Antibody variants against a dienelactone hydrolase domain-containing protein

A glutamate on one of the target's helices sits at the centre of this binding site, with tyrosines from the starting antibody gathered around it. The target is a dienelactone hydrolase domain-containing protein from Verrucomicrobiota, and the binder is an antibody Fv that spans this helix and a neighbouring strand. Every structure and binding effect described here is computed rather than measured.

Target sequence: MDLTRIYLTGNSMGGYGSWLWGGNSPEHFAAIAPIVGGIGAGGPKAVTKDLDKWAKNLAKVPVYAFAGAKDKVVPAERSERMVSAIRKAGGKLARIKIYPNEGHGAKRLVISSAEYYEWMFSQKRK

Starting design: VH: QITLKESGPTLVKPTQTLTLTCTFSGFSLTESGTGVSWIRQPPGKALEWLASILYYGDKYNNPSLKSRLTVTKDTSKNQVVLTMTNMDPVDTATYYCARINYTTLDNLWLDVWGQGTLVTVSS VL: DIQMTQSPSSLSTSVGDRVTITCRASQGISNFLAWYQQKPGKAPKLLIYAANTLHSGVASRFSGSGSGTDFTFTISSLQPEDVATYFCQQGLLGLLTFGQGTKLEIK

Folding the sequences together gives this model.
């Protein structure tokens, strides 16, 4: 097993898990790719009190978030807010893609895209 | 129909603070993937971006002017306000507000522009 | 700061001709480029975004291509109403930069 090529990704609750685990312990991962993930405990629209702490930690690892502009379960704003905070904390290469016509089901477009796999597998932990 | 309109003083003295209001209709600054930008154009010259504010409140300022610029929004009034301090004659320009659309925080374009307002800075 | 260099700075050509304008970014910007048309005394008007996507209501004679650092804007057959100044724009990291413009005239 190559420990420099461990990636963290997930959809919906797995997207929240990606933000949470990466936000607390980014050092294990070569890249983090949350898909339609919330940024807090207690529901899909919850916002963590630890947003700044997560942002500082996530600034240390490559991040590519994915959201649907029409997502009524987890508003795209959650991933936008998190990526913006990461960039302001020094993670200038943190990225987000927002699918203008997709809701909470945006995963299907993400996992079928060459871009998602090409970006992720190009990352290597030091 | 989406419209934006700039309002504020057309004549400002050097060192004064300029305050411009963008009033818009046909969209709300609560809609995902939207924002408002301020852009200026000195007579006969290129467009220069000043500042942007996105629907969730995130703000971006031109780094060369950032200490001079403040952008705020009042979502209930459909307004965005630009404040620019320490005006100088070189700041004489037509000032535009425009609606941002975006699909990433790196892929932003300005799909509807206001008509612009000329602001002259002179003694 | 990302610089956008347009060429040519001005262009004079005949109705019906193919017009090509280029825009070069000082660093890679993917396909995150827009093109605008500005007629004298008027606000700019969006023509193309994401390098090659035609904005709603824009005539099909306008097109764009490119990615990375080199981008091209084309008018397939120049019409009298296309006399204007054309600008490119990028917005990487939410920081917008415009090209210096290309003034297009008819001979």
């Amino acid at each position: 097993m190559d420990l420099t090529r461990i990636y963290l990704t997930g959809n919906s609750m797995g997207g929240y898990g990606s933000w949470l685990w990466g936000g607390n312990s980014p050092e294990h991962f070569a890249a983090i790719a949350p898909i339609v993930g919330g940024i807090g405990a207690g529901g899909p629209k919850a916002v963590t009190k630890d947003l700044d702490k997560w942002a500082k930690n996530l600034a240390k690892v490559p991040v590519y978030a994915f959201a649907g502009a029409k997502d009524k379960v987890v508003p795209a704003e959650r991933s936008e807010r998190m990526v913006s905070a990461i960039r302001k904390a020094g993670g200038k290469l943190a990225r987000i893609k927002i699918y203008p016509n997709e809701g909470h089901g945006a995963k299907r477009l993400v996992i079928s895209s060459a871009e998602y796999y090409e970006w992720m597998f190009s990352q290597k932990r030091k | 129909q989406i419209t934006l309109k700039e309002s504020g003083p057309t004549l400002v003295k050097p060192t004064q603070t300029l305050t411009l209001t963008c009033t818009f209709s046909g969209f709300s600054l609560t809609e995902s993937g939207t924002g408002v930008s301020w852009i200026r154009q000195p007579p006969g010259k290129a467009l220069e971006w000043l500042a942007s504010i996105l629907y969730y409140g995130d703000k971006y300022n031109n780094p060369s002017l950032k200490s001079r610029l403040t952008v705020t929004k009042d979502t209930s009034k459909n307004q965005v306000v630009l404040t620019m301090t320490n005006m100088d004659p070189v700041d004489t320009a037509t000032y535009y507000c425009a609606r941002i659309n975006y699909t990433t925080l790196d892929n932003l374009w300005l799909d509807v522009w206001g008509q612009g307002t000329l602001v002259t800075v002179s003694s | 700061d990302i610089q956008m260099t347009q060429s040519p700075s001005s262009l004079s050509t005949s109705v019906g001709d193919r017009v090509t304008i280029t825009c070069r970014a000082s660093q890679g910007i993917s396909n995150f480029l827009a093109w605008y048309q500005q007629k004298p005394g008027k606000a700019p008007k969006l023509l193309i975004y994401a390098a090659n996507t035609l904005h709603s209501g824009v005539a099909s004679r306008f097109s764009g291509s490119g990615s990375g650092t080199d981008f091209t804007f084309t008018i397939s057959s120049l019409q009298p109403e296309d006399v204007a100044t054309y600008f490119c724009q990028q917005g990487l990291l939410g920081l917008l930069t415009f090209g210096q413009g290309t003034k297009l005239e008819i001979k």

Residues are numbered sequentially along each chain, not by an antibody scheme, and the target's glutamate is Glu80. Each design is compared with its parent, the best design so far.

Q: Is heavy-chain Y56F a favourable change for binding the target?

A: Yes, it is predicted to be highly favourable. In CDR-H2, Tyr56 rests against the target's helix at Glu77 and Glu80. Phenylalanine keeps those contacts and adds target Arg81. Without the hydroxyl, the ring may settle more easily against the carbon stems of these charged side chains. This design becomes the parent.

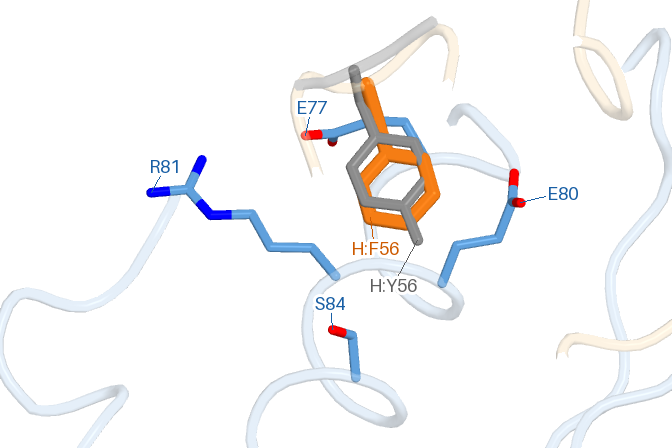
Heavy-chain Y56F, with the old side chain gray, the new one orange, and target Glu77, Glu80, Arg81 and Ser84 blue. Dashes in these pictures mark polar contacts in a single prediction; only those that persist from model to model count as bonds in the text.

Q: Is the binder improved by heavy-chain F56M + light-chain L93K?

A: It appears not; predicted binding worsens sharply. In the parent, Phe56 lies on the helix, while Leu93 in CDR-L3 touches target Arg87 and Lys92. The variant cannot be placed reliably on the target. Methionine gives up a flat ring and lysine brings positive charge toward positive neighbours, so either could be responsible.

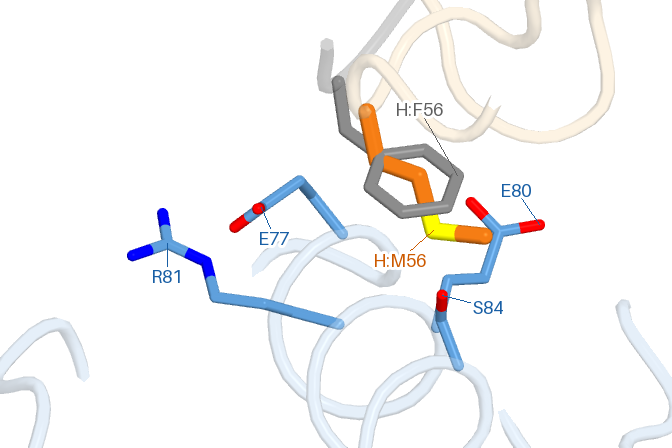
Heavy-chain F56M with target Glu77, Glu80, Arg81 and Ser84.

Q: Is heavy-chain F56N favourable or unfavourable for binding?

A: Strongly unfavourable, by prediction. No dependable bound structure emerges. A small, polar amide probably cannot replace the broad surface that phenylalanine offers to target Glu77, Glu80 and Arg81.

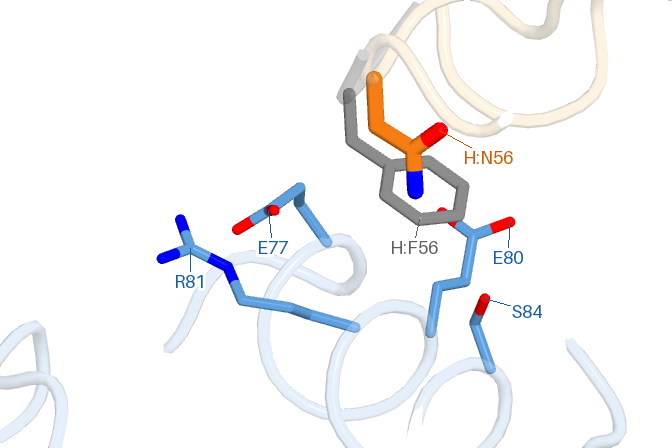
Heavy-chain F56N with target Glu77, Glu80, Arg81 and Ser84.

Q: Is the heavy-chain Y55M variant expected to bind less or more avidly than the parent?

A: Much less avidly, as modelled. Tyr55 in CDR-H2 lies against target Glu77 and Glu80, hydrogen bonding to Glu80 and to the backbone of Glu77. The variant's placement is uncertain, but methionine has neither the ring nor the hydroxyl, which likely explains the loss.

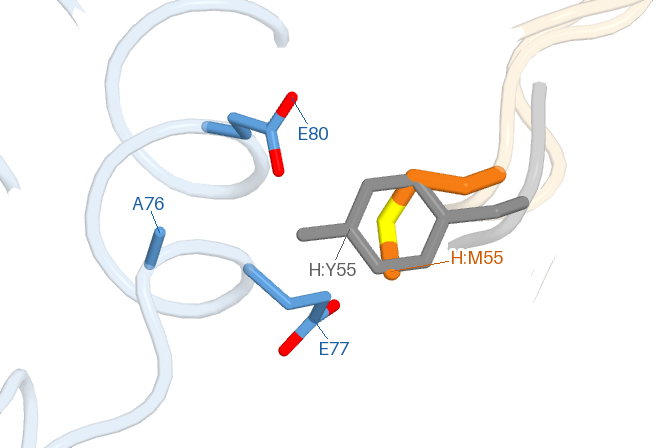
Heavy-chain Y55M with target Ala76, Glu77 and Glu80.

Q: Would heavy-chain L105W be a favourable substitution?

A: No, it is predicted to be very unfavourable. Leu105 in CDR-H3 makes a hydrophobic contact with Ile96 on the target's strand. Tryptophan may be too bulky for that space, although there is no trustworthy model of the complex to show a clash.

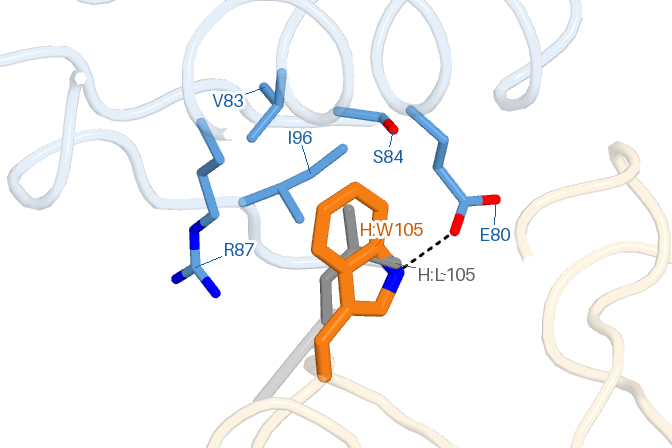
Heavy-chain L105W with target Glu80, Val83, Ser84, Arg87 and Ile96.

Q: Does heavy-chain T103E + D106T improve the binder?

A: Apparently not; computed binding falls steeply. In the parent's CDR-H3, Thr103 forms a backbone-to-backbone hydrogen bond with target Ile98, and Asp106 forms a salt bridge with target Arg87. How the variant would sit is unresolved. Threonine cannot keep the salt bridge, and glutamate might disturb the backbone pairing, but their effects cannot be separated.

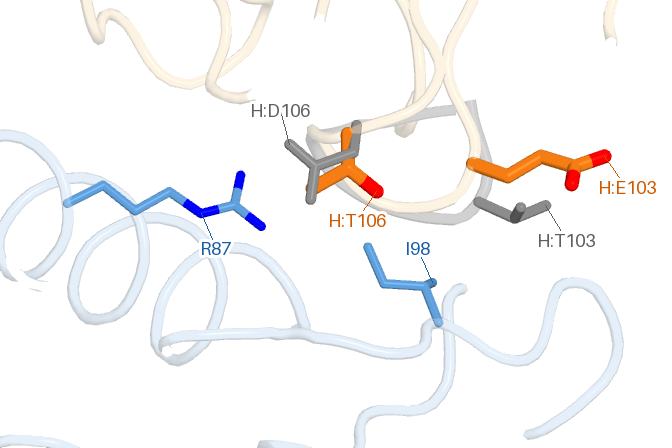
Heavy-chain T103E + D106T with target Arg87 and Ile98.

Q: Does heavy-chain Y102N count as favourable or unfavourable?

A: Unfavourable, by a wide predicted margin. Tyr102 in CDR-H3 bridges helix and strand, touching target Glu80 and Ile98 and hydrogen bonding to Glu80. Asparagine only grazes target Arg87, Ile96 and Ile98. Heavy-chain Thr103 also loses its backbone bond to Ile98, and heavy-chain Leu105 leaves Ile96, suggesting that the ring holds the loop in place. New contacts from heavy-chain Lys59 to target Lys88, and from heavy-chain Tyr60 to target Ser84 and Lys88, do not compensate.

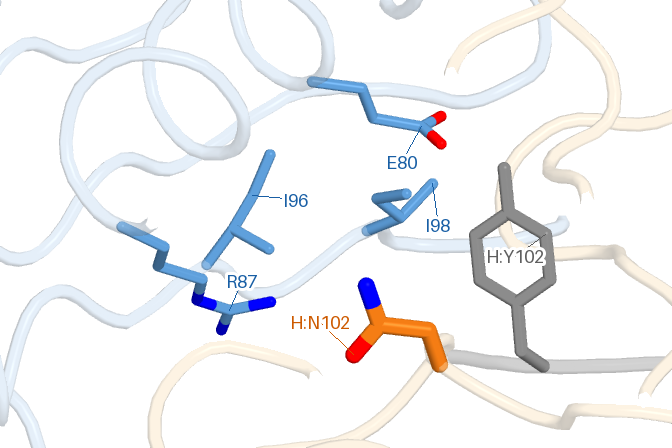
Heavy-chain Y102N with target Glu80, Arg87, Ile96 and Ile98.

Q: Should the heavy-chain F56H variant bind less or more avidly than the parent?

A: Far less avidly, the prediction says, and with no well-defined binding arrangement. Histidine keeps a ring, but a smaller and more polar one. The patch formed by target Glu77, Glu80 and Arg81 seems to need hydrophobicity as well as flatness.

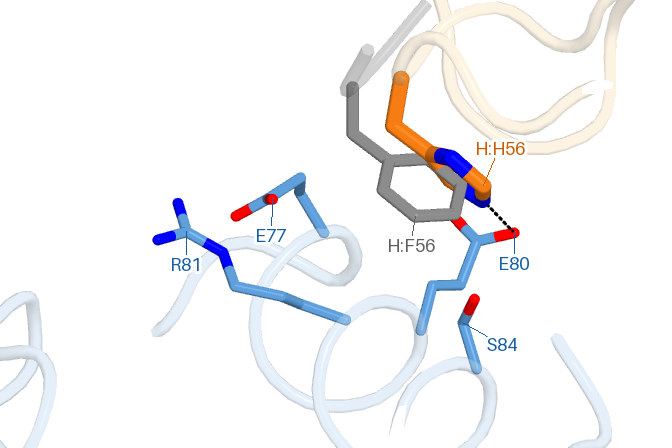
Heavy-chain F56H with target Glu77, Glu80, Arg81 and Ser84.

Q: Is heavy-chain T104S a favourable change?

A: Yes, it is computed to be favourable. The substitution removes a methyl group in CDR-H3. Both residues only brush target Ile96, and light-chain Leu93 loses its contact with target Lys92, so the contacts do not explain the gain. Ser104 joins Phe56 in the new parent.

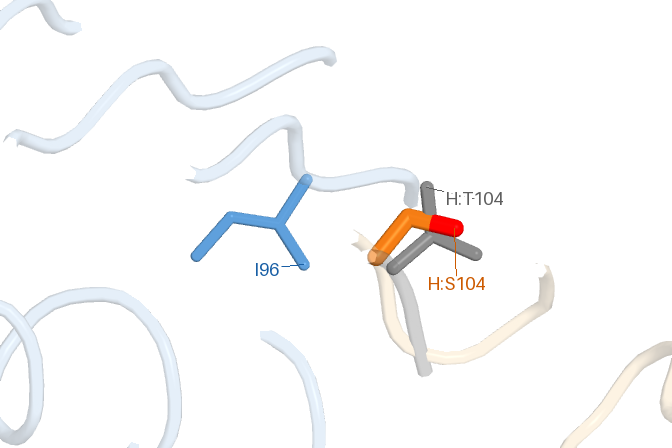
Heavy-chain T104S with target Ile96.

Q: Is this binder improved by heavy-chain Y102Q?

A: It appears not; modelled binding is much weaker, and no reliable orientation is found. Glutamine is longer than asparagine and can donate a hydrogen bond, yet neither amide replaces tyrosine. The ring's fit against target Glu80 and Ile98 probably matters alongside its hydrogen bond.

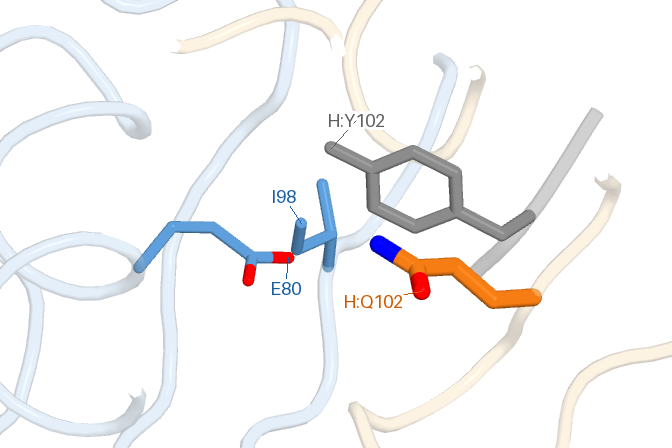
Heavy-chain Y102Q with target Glu80 and Ile98.

Q: Is heavy-chain S104T + light-chain L93I favourable or unfavourable?

A: Very unfavourable in the prediction. The restored threonine now rests on target Ile96, and heavy-chain Leu105 gains contact with target Ser84. However, isoleucine, which branches closer to the backbone, hardly reaches target Arg87, where leucine made good contact. Undoing the helpful serine and loosening this contact may both contribute.

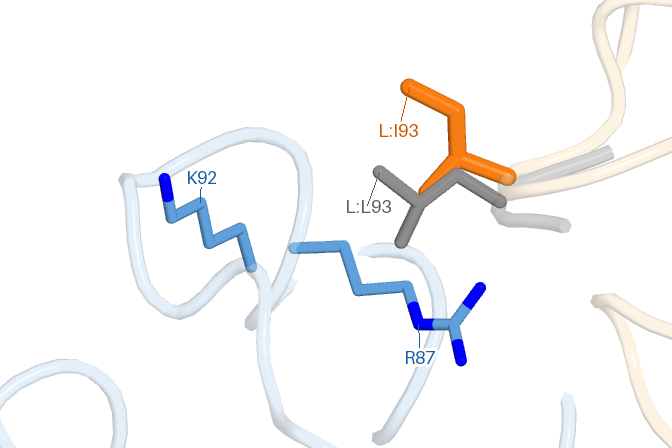
Light-chain L93I with target Arg87 and Lys92.

Q: Is the heavy-chain S32K variant expected to bind less or more avidly than the parent?

A: Much less avidly, as computed. Ser32 in CDR-H1 sits against Ala69 in a target loop, which lysine scarcely meets. Heavy-chain Leu105 picks up target Ser84 without making up the difference. A long, charged side chain may be hard to accommodate where serine fits.

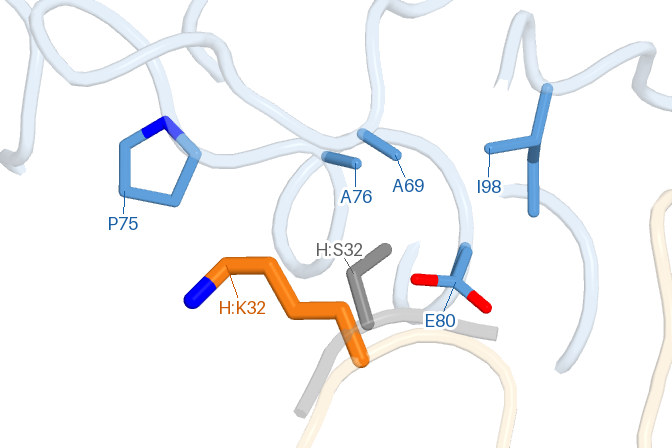
Heavy-chain S32K with target Ala69, Pro75, Ala76, Glu80 and Ile98.

Q: Would heavy-chain D58A + N101R be favourable for binding?

A: Yes, predicted binding improves. Asp58 in CDR-H2 has a hydrogen bond to target Ser84 and a salt bridge to target Lys88, whereas alanine just skims Ser84. Position 101 in CDR-H3 makes no lasting target contact as either residue, and light-chain Leu93 regains target Lys92. The contacts do not readily explain the gain, and neither substitution can be credited alone. Both are carried forward.

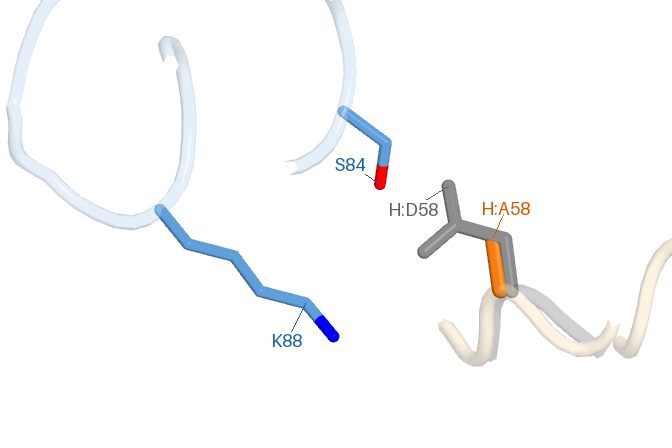
Heavy-chain D58A with target Ser84 and Lys88.

Q: Does heavy-chain F56Y improve this parent?

A: It appears not; expected binding drops sharply. Phe56 here lies across target Glu77, Glu80, Arg81 and Ser84. Tyrosine gains a hydrogen bond to Ser84 but keeps its packing only with the glutamates. As in the starting design, the hydroxyl seems to prevent a closer fit.

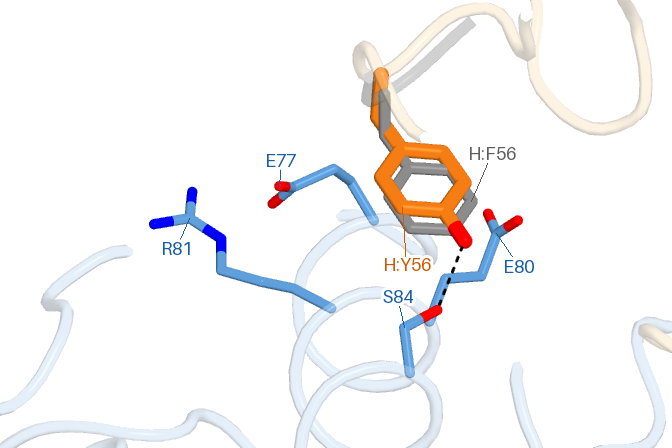
Heavy-chain F56Y with target Glu77, Glu80, Arg81 and Ser84.

The best design overall carries heavy-chain Y56F + D58A + N101R + T104S. It is predicted to bind far better than the start, and its interface is modelled with confidence.

Final design: VH: QITLKESGPTLVKPTQTLTLTCTFSGFSLTESGTGVSWIRQPPGKALEWLASILYFGAKYNNPSLKSRLTVTKDTSKNQVVLTMTNMDPVDTATYYCARIRYTSLDNLWLDVWGQGTLVTVSS VL: DIQMTQSPSSLSTSVGDRVTITCRASQGISNFLAWYQQKPGKAPKLLIYAANTLHSGVASRFSGSGSGTDFTFTISSLQPEDVATYFCQQGLLGLLTFGQGTKLEIK

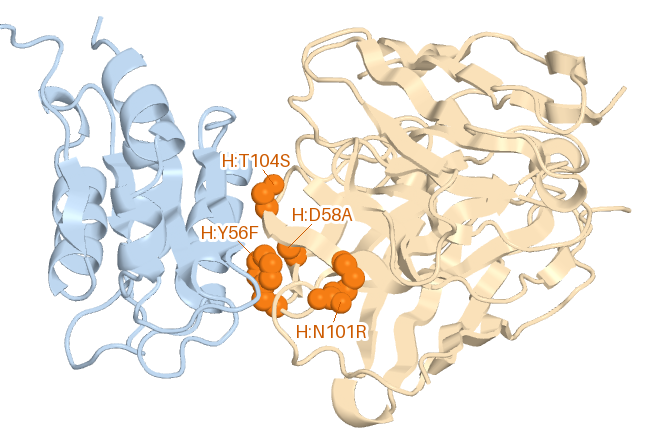
The final complex, with the target pale blue, the binder pale orange, and side chains that differ from the start as orange spheres.

The predictions favour a binder that surrounds target Glu80 with aromatic rings: hydrogen-bonding tyrosines at heavy-chain 55 and 102, and a nonpolar phenylalanine at heavy-chain 56. Around this core, they favour keeping the heavy-chain Thr103 backbone paired with target Ile98, and heavy-chain Leu105 against target Val83 and Ile96. Target Arg87 appears well served by the charge of heavy-chain Asp106 and the shape of light-chain Leu93, though each is changed only in combination. Serine is preferred at heavy-chain 32 and 104, and heavy-chain Ala58 and Arg101 are supported as a pair.

The same predictions argue against swapping the core rings for amides or methionine, adding polarity at heavy-chain 56, or putting much larger side chains at heavy-chain 32 and 105.